The binder covered a patch of 4-hydroxy-4-methyl-2-oxoglutarate aldolase made of loops, strand residues and exposed helical side chains, many of them charged or polar. It was a 67-residue minibinder that lay against this surface with two helices. All structures and effects on binding described here came from prediction, and none was measured.

Target sequence: MVKTADLCDDYADELTLCRMELKSFGGKKQFEGPISTVKVFEDNVLVKESLKTIPEGHVLVVDGGGSKNCALVGDLLGAIAEERKIAGIIVNGCVRDTAELATQNIGVLALGSNPFKSIKKGEGERDIPVNFGDAAFVPGHYVYADEDGVVVAEQKL

Starting binder sequence: GLSFEEKLAKIAKEAIEFLETQIKIFLFEAYYEDKEGKKKTFEAYYQSFIDFVKFKLEDLLGEDDDD

The predicted pose of the binder on its target:
Amino acid sequence: MVKTADLCDDYADELTLCRMELKSFGGKKQFEGPISTVKVFEDNVLVKESLKTIPEGHVLVVDGGGSKNCALVGDLLGAIAEERKIAGIIVNGCVRDTAELATQNIGVLALGSNPFKSIKKGEGERDIPVNFGDAAFVPGHYVYADEDGVVVAEQKL
Amino acid sequence: GLSFEEKLAKIAKEAIEFLETQIKIFLFEAYYEDKEGKKKTFEAYYQSFIDFVKFKLEDLLGEDDDD
């Protein structure tokens, strides 16, 4: 993957920075892919559905509303994503099982960790634009992530 | 609640709607990549549709959630 800093040098007018402070929990520090989205609040049923069903090579952007009250992704969902060759997961919310996530060949970015699990009502919506960090994550657009940050483009550059 | 047959019909409707969404996303990406002289294949989206159907059928049969 080309570094985000180099992409910004070459394509500044085509990139938007996600200004949310996100921490890396996965085994990959650098990842990229077409965007798939899901919007939830403290309920990971649609997150699991998404990780089991989105196209290979996609990055799942989970808008959890910024809640730090529970985890939306743990080691079992990370293992599913790894098996299905999902490029990464970006979570506006929390994760758990971070020791296990760190061993998995996927990118995982989140606000932090929380050992409590989510509720399981199945509420939320897939495949809509989601917004956080002053960036819009639109299904079919493209995201790049590395140690320097997360940038979004309307297309692969 | 719903009969088994009615649940299957609901899954079929959801699968069609899911496929329509994936086709729209694919066509947006394919149009753009074709302008750059690249071809985009539908294979990943086809597999995504198959995986969606499998997930909904497993859910119907009561398989457990993971974290």

In the starting model, the binder's first helix ran past the target's Arg126, Asp127, Pro139, Gly140, His141 and Gln155. Its second helix covered the target's Glu49, Lys52, Thr53, Pro55 and His58, with salt bridges from binder Asp51 to target Arg84 and from binder Lys56 to target Glu49. Each round mutated the template, meaning the best binder so far, and was compared with it.

Round 1 changed phenylalanine 28 to histidine and glutamate 29 to aspartate. Due to this pair, the predicted interaction was severely undermined. The original first-helix residues had rested on the target's His141 and Gly140, respectively, but the variant could not be placed reliably. A more polar ring or a shorter acid may have covered that surface poorly; their effects could not be separated.

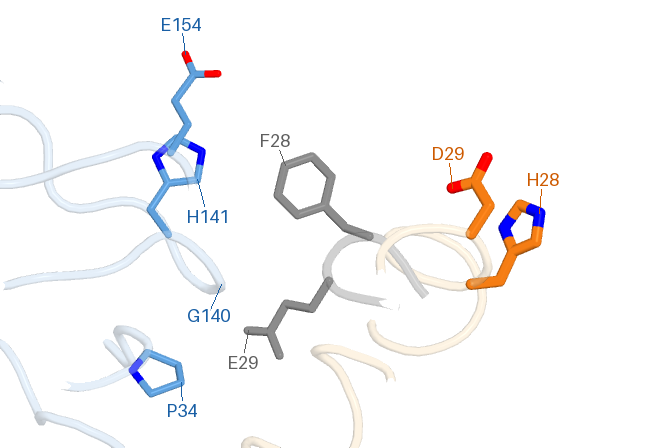
Phenylalanine 28 to histidine and glutamate 29 to aspartate, overlaid on the template's pose near target Gly140 and His141, with old side chains gray, new ones orange and target residues blue. In every panel, a dashed line is a polar contact in that particular model; the discussion ignores those that don't recur across predictions.

Round 2 changed tyrosine 32 to phenylalanine. Following this mutation, the target was expected to be bound about as well as by the template, which was kept. Either ring lay against the target's Gln155, suggesting that the hydroxyl added little. A backbone hydrogen bond also appeared between binder Asp67 and target Leu76, without evident benefit.

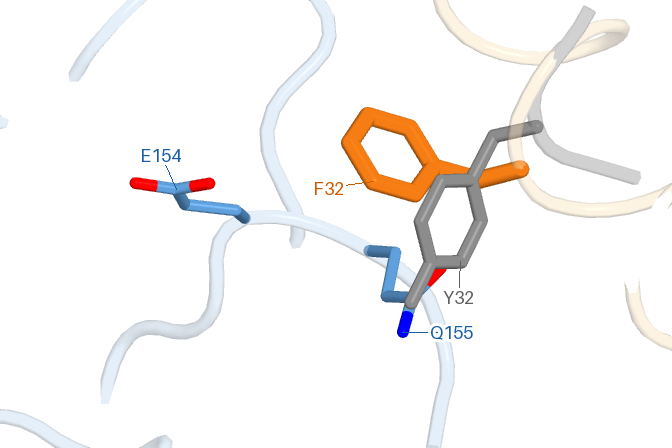
Tyrosine 32 to phenylalanine, with target Glu154 and Gln155.

Round 3 changed phenylalanine 55 to aspartate, and the computed verdict on binding was much worse. From the second helix, the ring had spanned the target's Glu49, Lys52 and Thr53; the variant had no dependable docking position. Aspartate probably covered too little of their carbon-rich portions while bringing a negative charge close to Glu49.

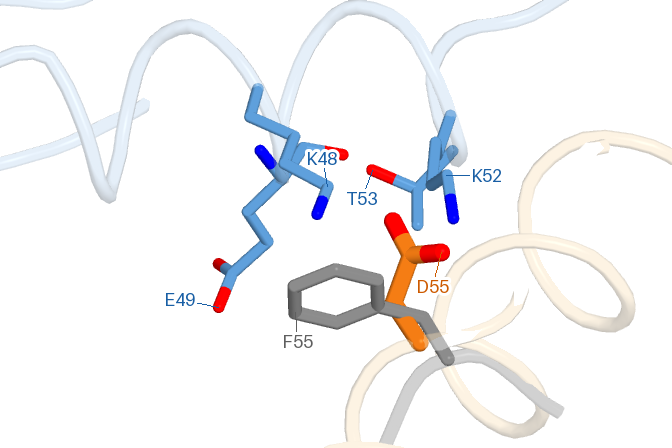
Aspartate replacing phenylalanine 55, overlaid on the template's pose by target Glu49, Lys52 and Thr53.

Round 4 changed phenylalanine 52 to histidine and glutamate 58 to aspartate. Once these were made, the modelled interaction was greatly weakened, and the binder's placement became uncertain. Binder Phe52 had sat on the target's Thr53, whereas binder Glu58 had no consistent partner. The more polar ring was therefore the likelier cause, though it was not tested alone.

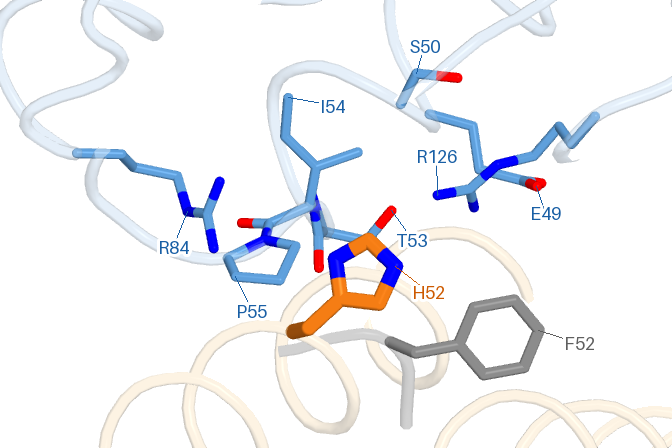
Phenylalanine 52 to histidine, overlaid on the template's pose near target Glu49, Thr53 and Arg84.

When it came to round 5, phenylalanine 18 to lysine, predicted binding got far worse. This first-helix ring had leaned on the target's Arg126, and no convincing complex emerged without it. An aromatic face suits the flat, charged end of arginine, whereas lysine would be expected to repel it.

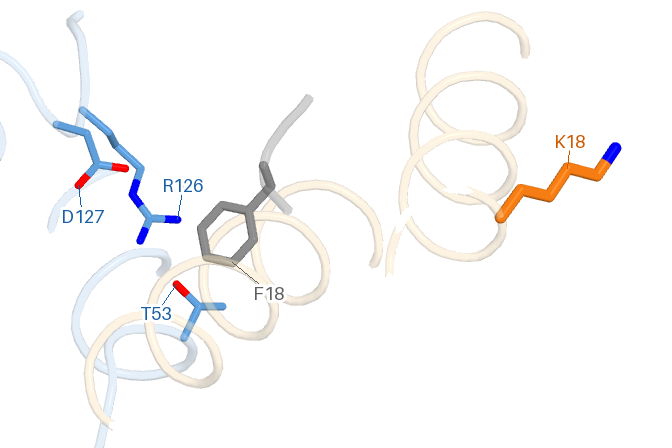
Lysine replacing phenylalanine 18, overlaid on the template's pose by target Arg126 and Asp127.

Due to alanine 44 to tyrosine in round 6, the computed interaction suffered heavily. The second-helix alanine had only grazed the target's Pro55 and Glu56, and the variant found no well-defined position. That light contact apparently did not mean there was room for a large ring.

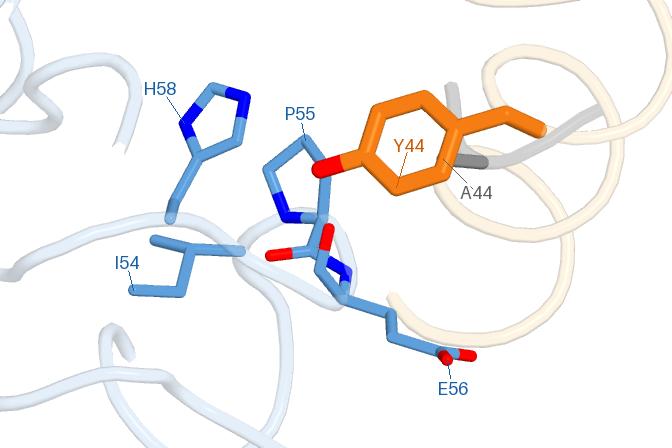
Alanine 44 to tyrosine, overlaid on the template's pose near target Pro55, Glu56 and His58.

Following threonine 21 to lysine and phenylalanine 28 to tyrosine in round 7, the target was predicted to be bound far better, and the variant became the template. Lys21 kept the threonine's contact with target Asp127 and added a hydrogen bond to the backbone of target Arg126. Tyr28 stayed on target His141, also covered Gly140 and hydrogen-bonded to the backbone of Glu154, while binder Glu29 left Gly140. Both new residues seemed to supply donors that could reach the target's main chain, but neither could be credited alone.

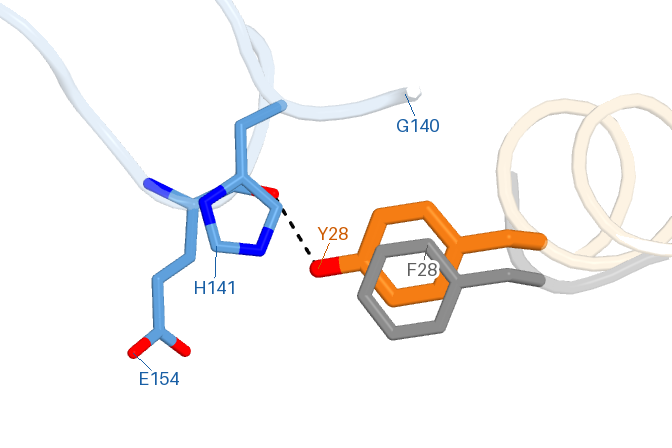
Phenylalanine 28 to tyrosine, with target Gly140, His141 and Glu154.

Round 8 changed glutamate 29 to aspartate and aspartate 64 to lysine. Modelled binding worsened sharply, leaving no trustworthy arrangement of the two proteins. In this template, binder Glu29 lay on target Pro34 and hydrogen-bonded to target His58, while binder Asp64 had no regular contact. As in round 1, aspartate at 29 may have been too short, but it again came with a second mutation.

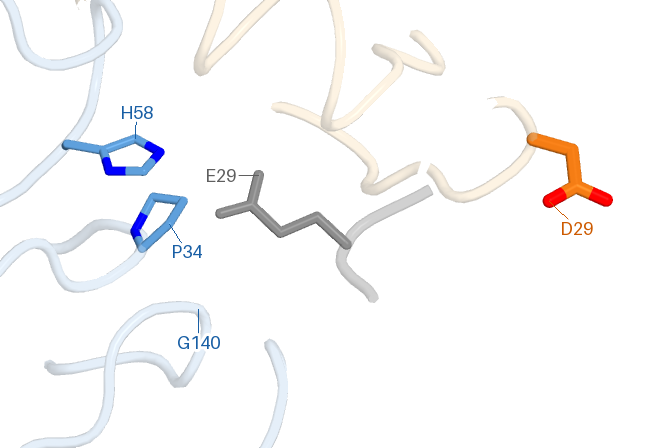
Glutamate 29 to aspartate, overlaid on the template's pose near target Pro34, His58 and Gly140.

Once serine 48 was changed to alanine in round 9, the predicted interaction was strengthened, and the mutation was carried forward. The second-helix serine had touched target Pro55 and hydrogen-bonded to the backbone of target Thr53. Alanine gave up that bond and nestled against the target's Ile54 and Pro55, while binder Ile25 gained contact with target Asp127. A small, nonpolar, helix-favoring residue apparently outweighed the lost bond.

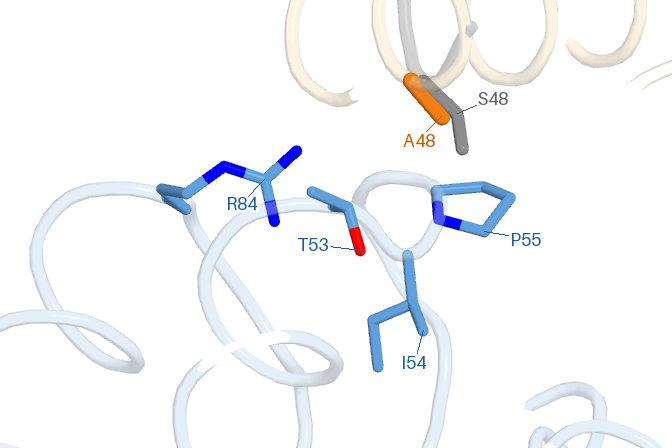
Serine 48 to alanine, with target Thr53, Ile54 and Pro55.

As for round 10, glutamate 29 to glycine with phenylalanine 55 to arginine, expected binding got much worse. No reliable complex formed in the model. Glycine removed the side chain that had met target Pro34 and His58, and it tends to loosen helices. Arginine replaced the ring over target Glu49, Lys52 and Thr53 with a flexible, charged chain. Either could have been responsible.

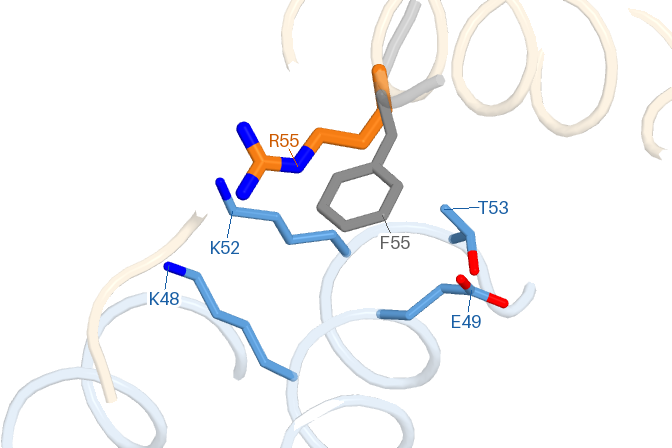
Arginine replacing phenylalanine 55, overlaid on the template's pose by target Glu49, Lys52 and Thr53.

Due to phenylalanine 52 to lysine in round 11, the modelled interaction was badly undermined. The ring had covered target Thr53, and the lysine variant could not be docked with any certainty. Together with the earlier histidine variant, this suggested that the site favored a broad nonpolar face over a polar or charged group.

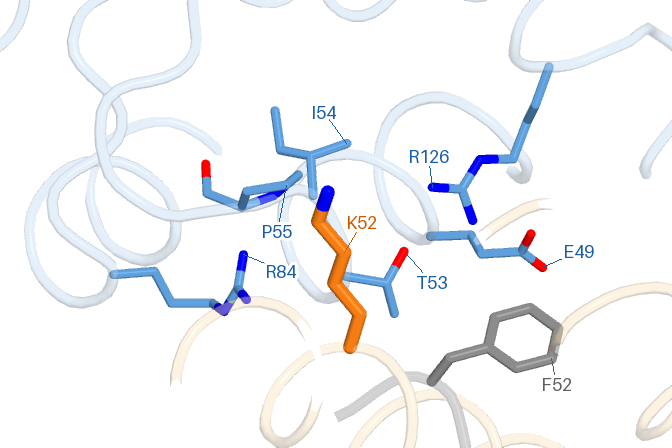
Phenylalanine 52 to lysine, overlaid on the template's pose near target Glu49, Thr53 and Arg84.

Following glutamate 29 to methionine in round 12, the target was expected to be bound better, so this became the template. Methionine lost the hydrogen bond to target His58 but kept the contact with Pro34 and extended to Gly140. A long nonpolar chain plausibly suited the proline ring and the exposed glycine better than an acid did.

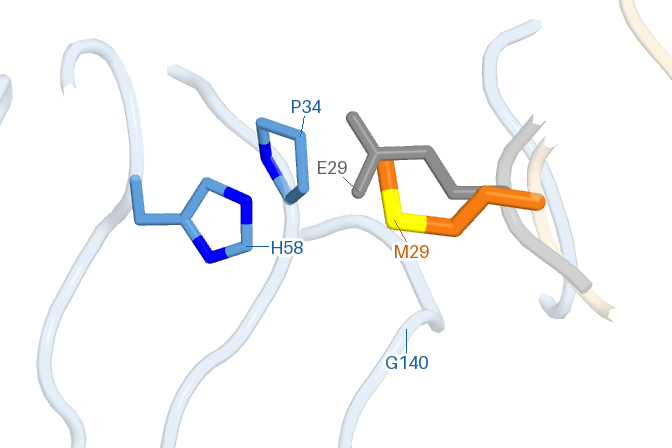
Glutamate 29 to methionine, with target Pro34, His58 and Gly140.

Round 13 changed isoleucine 25 to asparagine, and the predicted verdict was weaker binding. The first-helix isoleucine had fitted against target Asp127 and Pro139. Asparagine still touched Pro139 and hydrogen-bonded to Asp127, but binder Gln22 lost its own bond to that aspartate. The mutation seemed merely to swap one hydrogen bond for another at the cost of nonpolar surface.

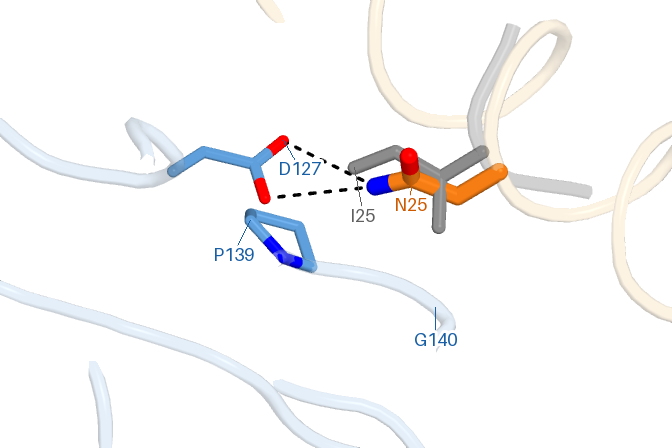
Isoleucine 25 to asparagine, with target Asp127 and Pro139.

Once alanine 48 was changed to leucine in round 14, the computed interaction was greatly weakened. Where alanine now touched just target Pro55, leucine also reached Thr53 and Ile54. However, binder Phe52 moved from target Thr53 to Glu49, and binder Phe18 gained contact with target Arg126. Despite the added contacts, leucine was probably too bulky and displaced a useful neighbor.

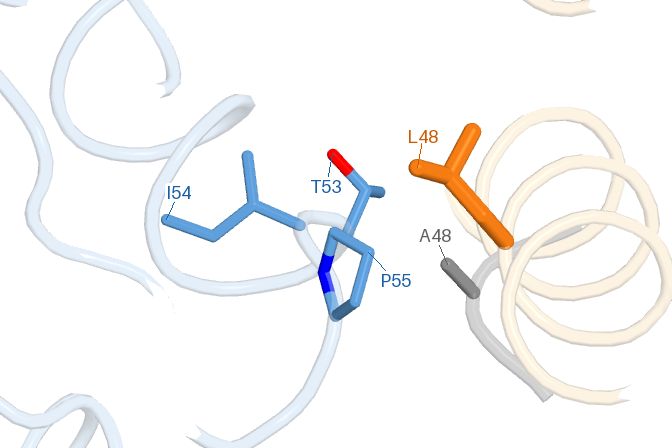
Alanine 48 to leucine, with target Thr53, Ile54 and Pro55.

When it came to round 15, glutamine 22 to asparagine with phenylalanine 55 to tryptophan, predicted binding fell steeply. Tryptophan covered the same target residues as before, Glu49, Lys52 and Thr53. The shorter Asn22 lost the hydrogen bond to target Asp127, while binder Lys21 lost its bond to the target's Arg126 backbone and binder Ile25 came off Asp127. The visible losses were on the first helix, although the larger ring could have contributed by shifting the binder.

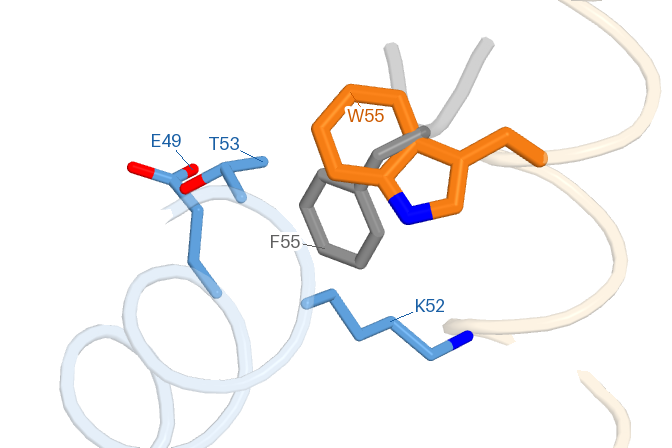
Phenylalanine 55 to tryptophan, with target Glu49, Lys52 and Thr53.

Round 16 tried tyrosine 32 to phenylalanine again, on the current template. The modelled interaction was essentially undisturbed, and the tyrosine was retained. Both rings again rested on target Gln155, supporting the inference that the hydroxyl was dispensable.

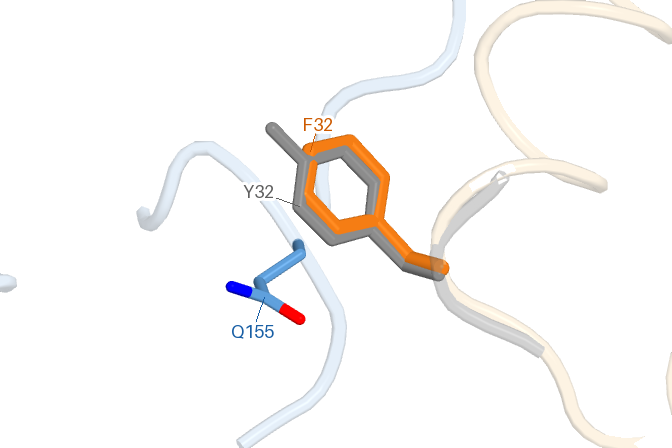
Tyrosine 32 to phenylalanine, with target Gln155.

Following methionine 29 to glutamine and alanine 44 to glutamine in round 17, the target was predicted to be bound less well. Gln29 kept the contact with target Pro34 but not Gly140. Gln44 pressed on target Glu56, which alanine had only brushed, and binder Tyr45 gained a hydrogen bond to target His58. These gains may not have repaid the loss of methionine's nonpolar coverage, though added bulk at 44 could also have been at fault.

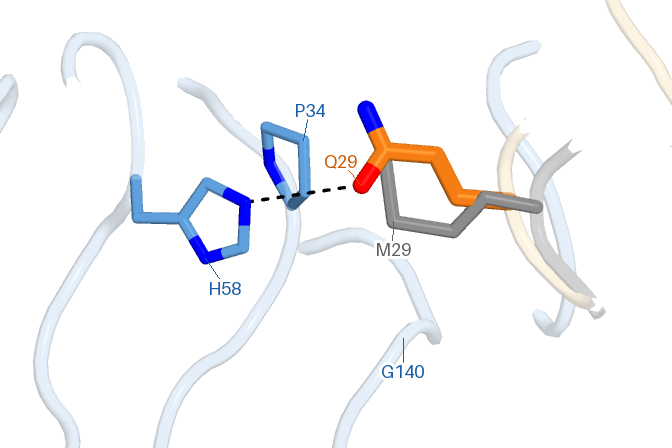
Methionine 29 to glutamine, with target Pro34, His58 and Gly140.

Round 18 changed alanine 44 to serine and phenylalanine 55 to valine, and computed binding worsened. Ser44 only skimmed target Pro55, while Val55 stayed on target Lys52 and Thr53 but no longer reached Glu49. Binder Asp67 gained hydrogen bonds to target Asn44 and the backbone of target Leu76, which did not offset the decline. Reduced coverage by valine was a plausible cause, but the serine could not be excluded.

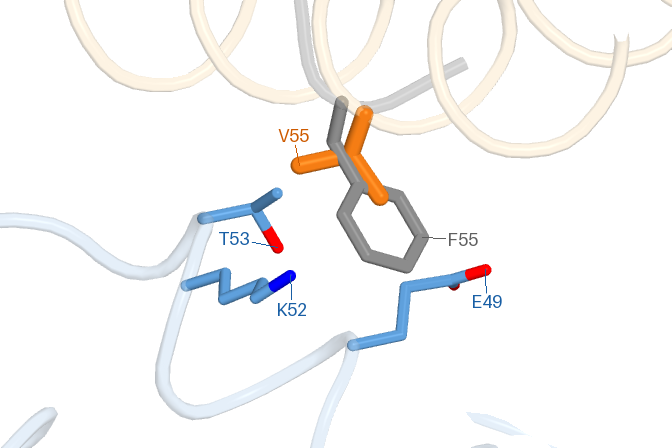
Phenylalanine 55 to valine, with target Glu49, Lys52 and Thr53.

The best design overall was the template from round 12, predicted to bind far better than the start and modelled with a confident interface. It carried threonine 21 to lysine, phenylalanine 28 to tyrosine, glutamate 29 to methionine and serine 48 to alanine.

Final binder sequence: GLSFEEKLAKIAKEAIEFLEKQIKIFLYMAYYEDKEGKKKTFEAYYQAFIDFVKFKLEDLLGEDDDD

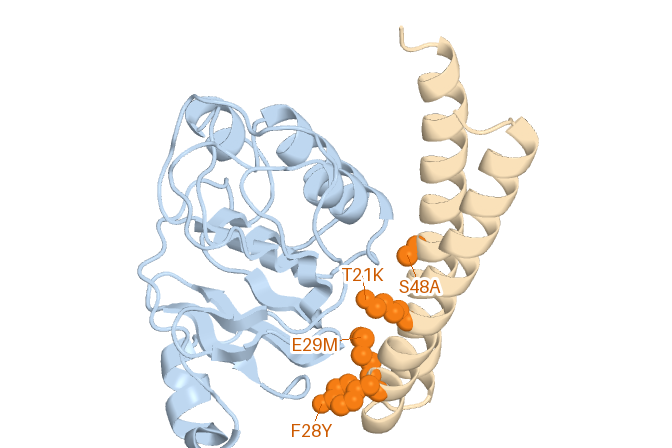
The whole final complex, with the target pale blue, the binder pale orange and side chains that differ from the start as orange spheres.

On the binder's first helix, the predictions favored long polar side chains beside nonpolar packing. In the final model, Lys21 formed a salt bridge with target Glu125 and bonded to the Arg126 backbone, Gln22 bonded to target Asp127, and Tyr28 bonded to target His141 and the Glu154 backbone. Nonpolar Ile25 and Met29 covered the target's Pro139, Pro34 and Gly140. Either tyrosine or phenylalanine served at 32, and phenylalanine was preferred to lysine at 18, although that ring made no steady contact in the final model.

On the second helix, the predictions favored phenylalanines at 52 and 55 over the target's Thr53 region, with small alanines at 44 and 48 beside its Pro55. Binder Tyr45, lying on target Pro55 and His58, and the salt bridges from binder Asp51 and Lys56 were retained but never tested. The models argued against charges in place of the binder's phenylalanines at 18, 52 and 55, bulk at 44 or 48, and asparagine at 25. Shorter side chains at 22 or 29 also looked unfavorable, though they were only tried alongside other mutations.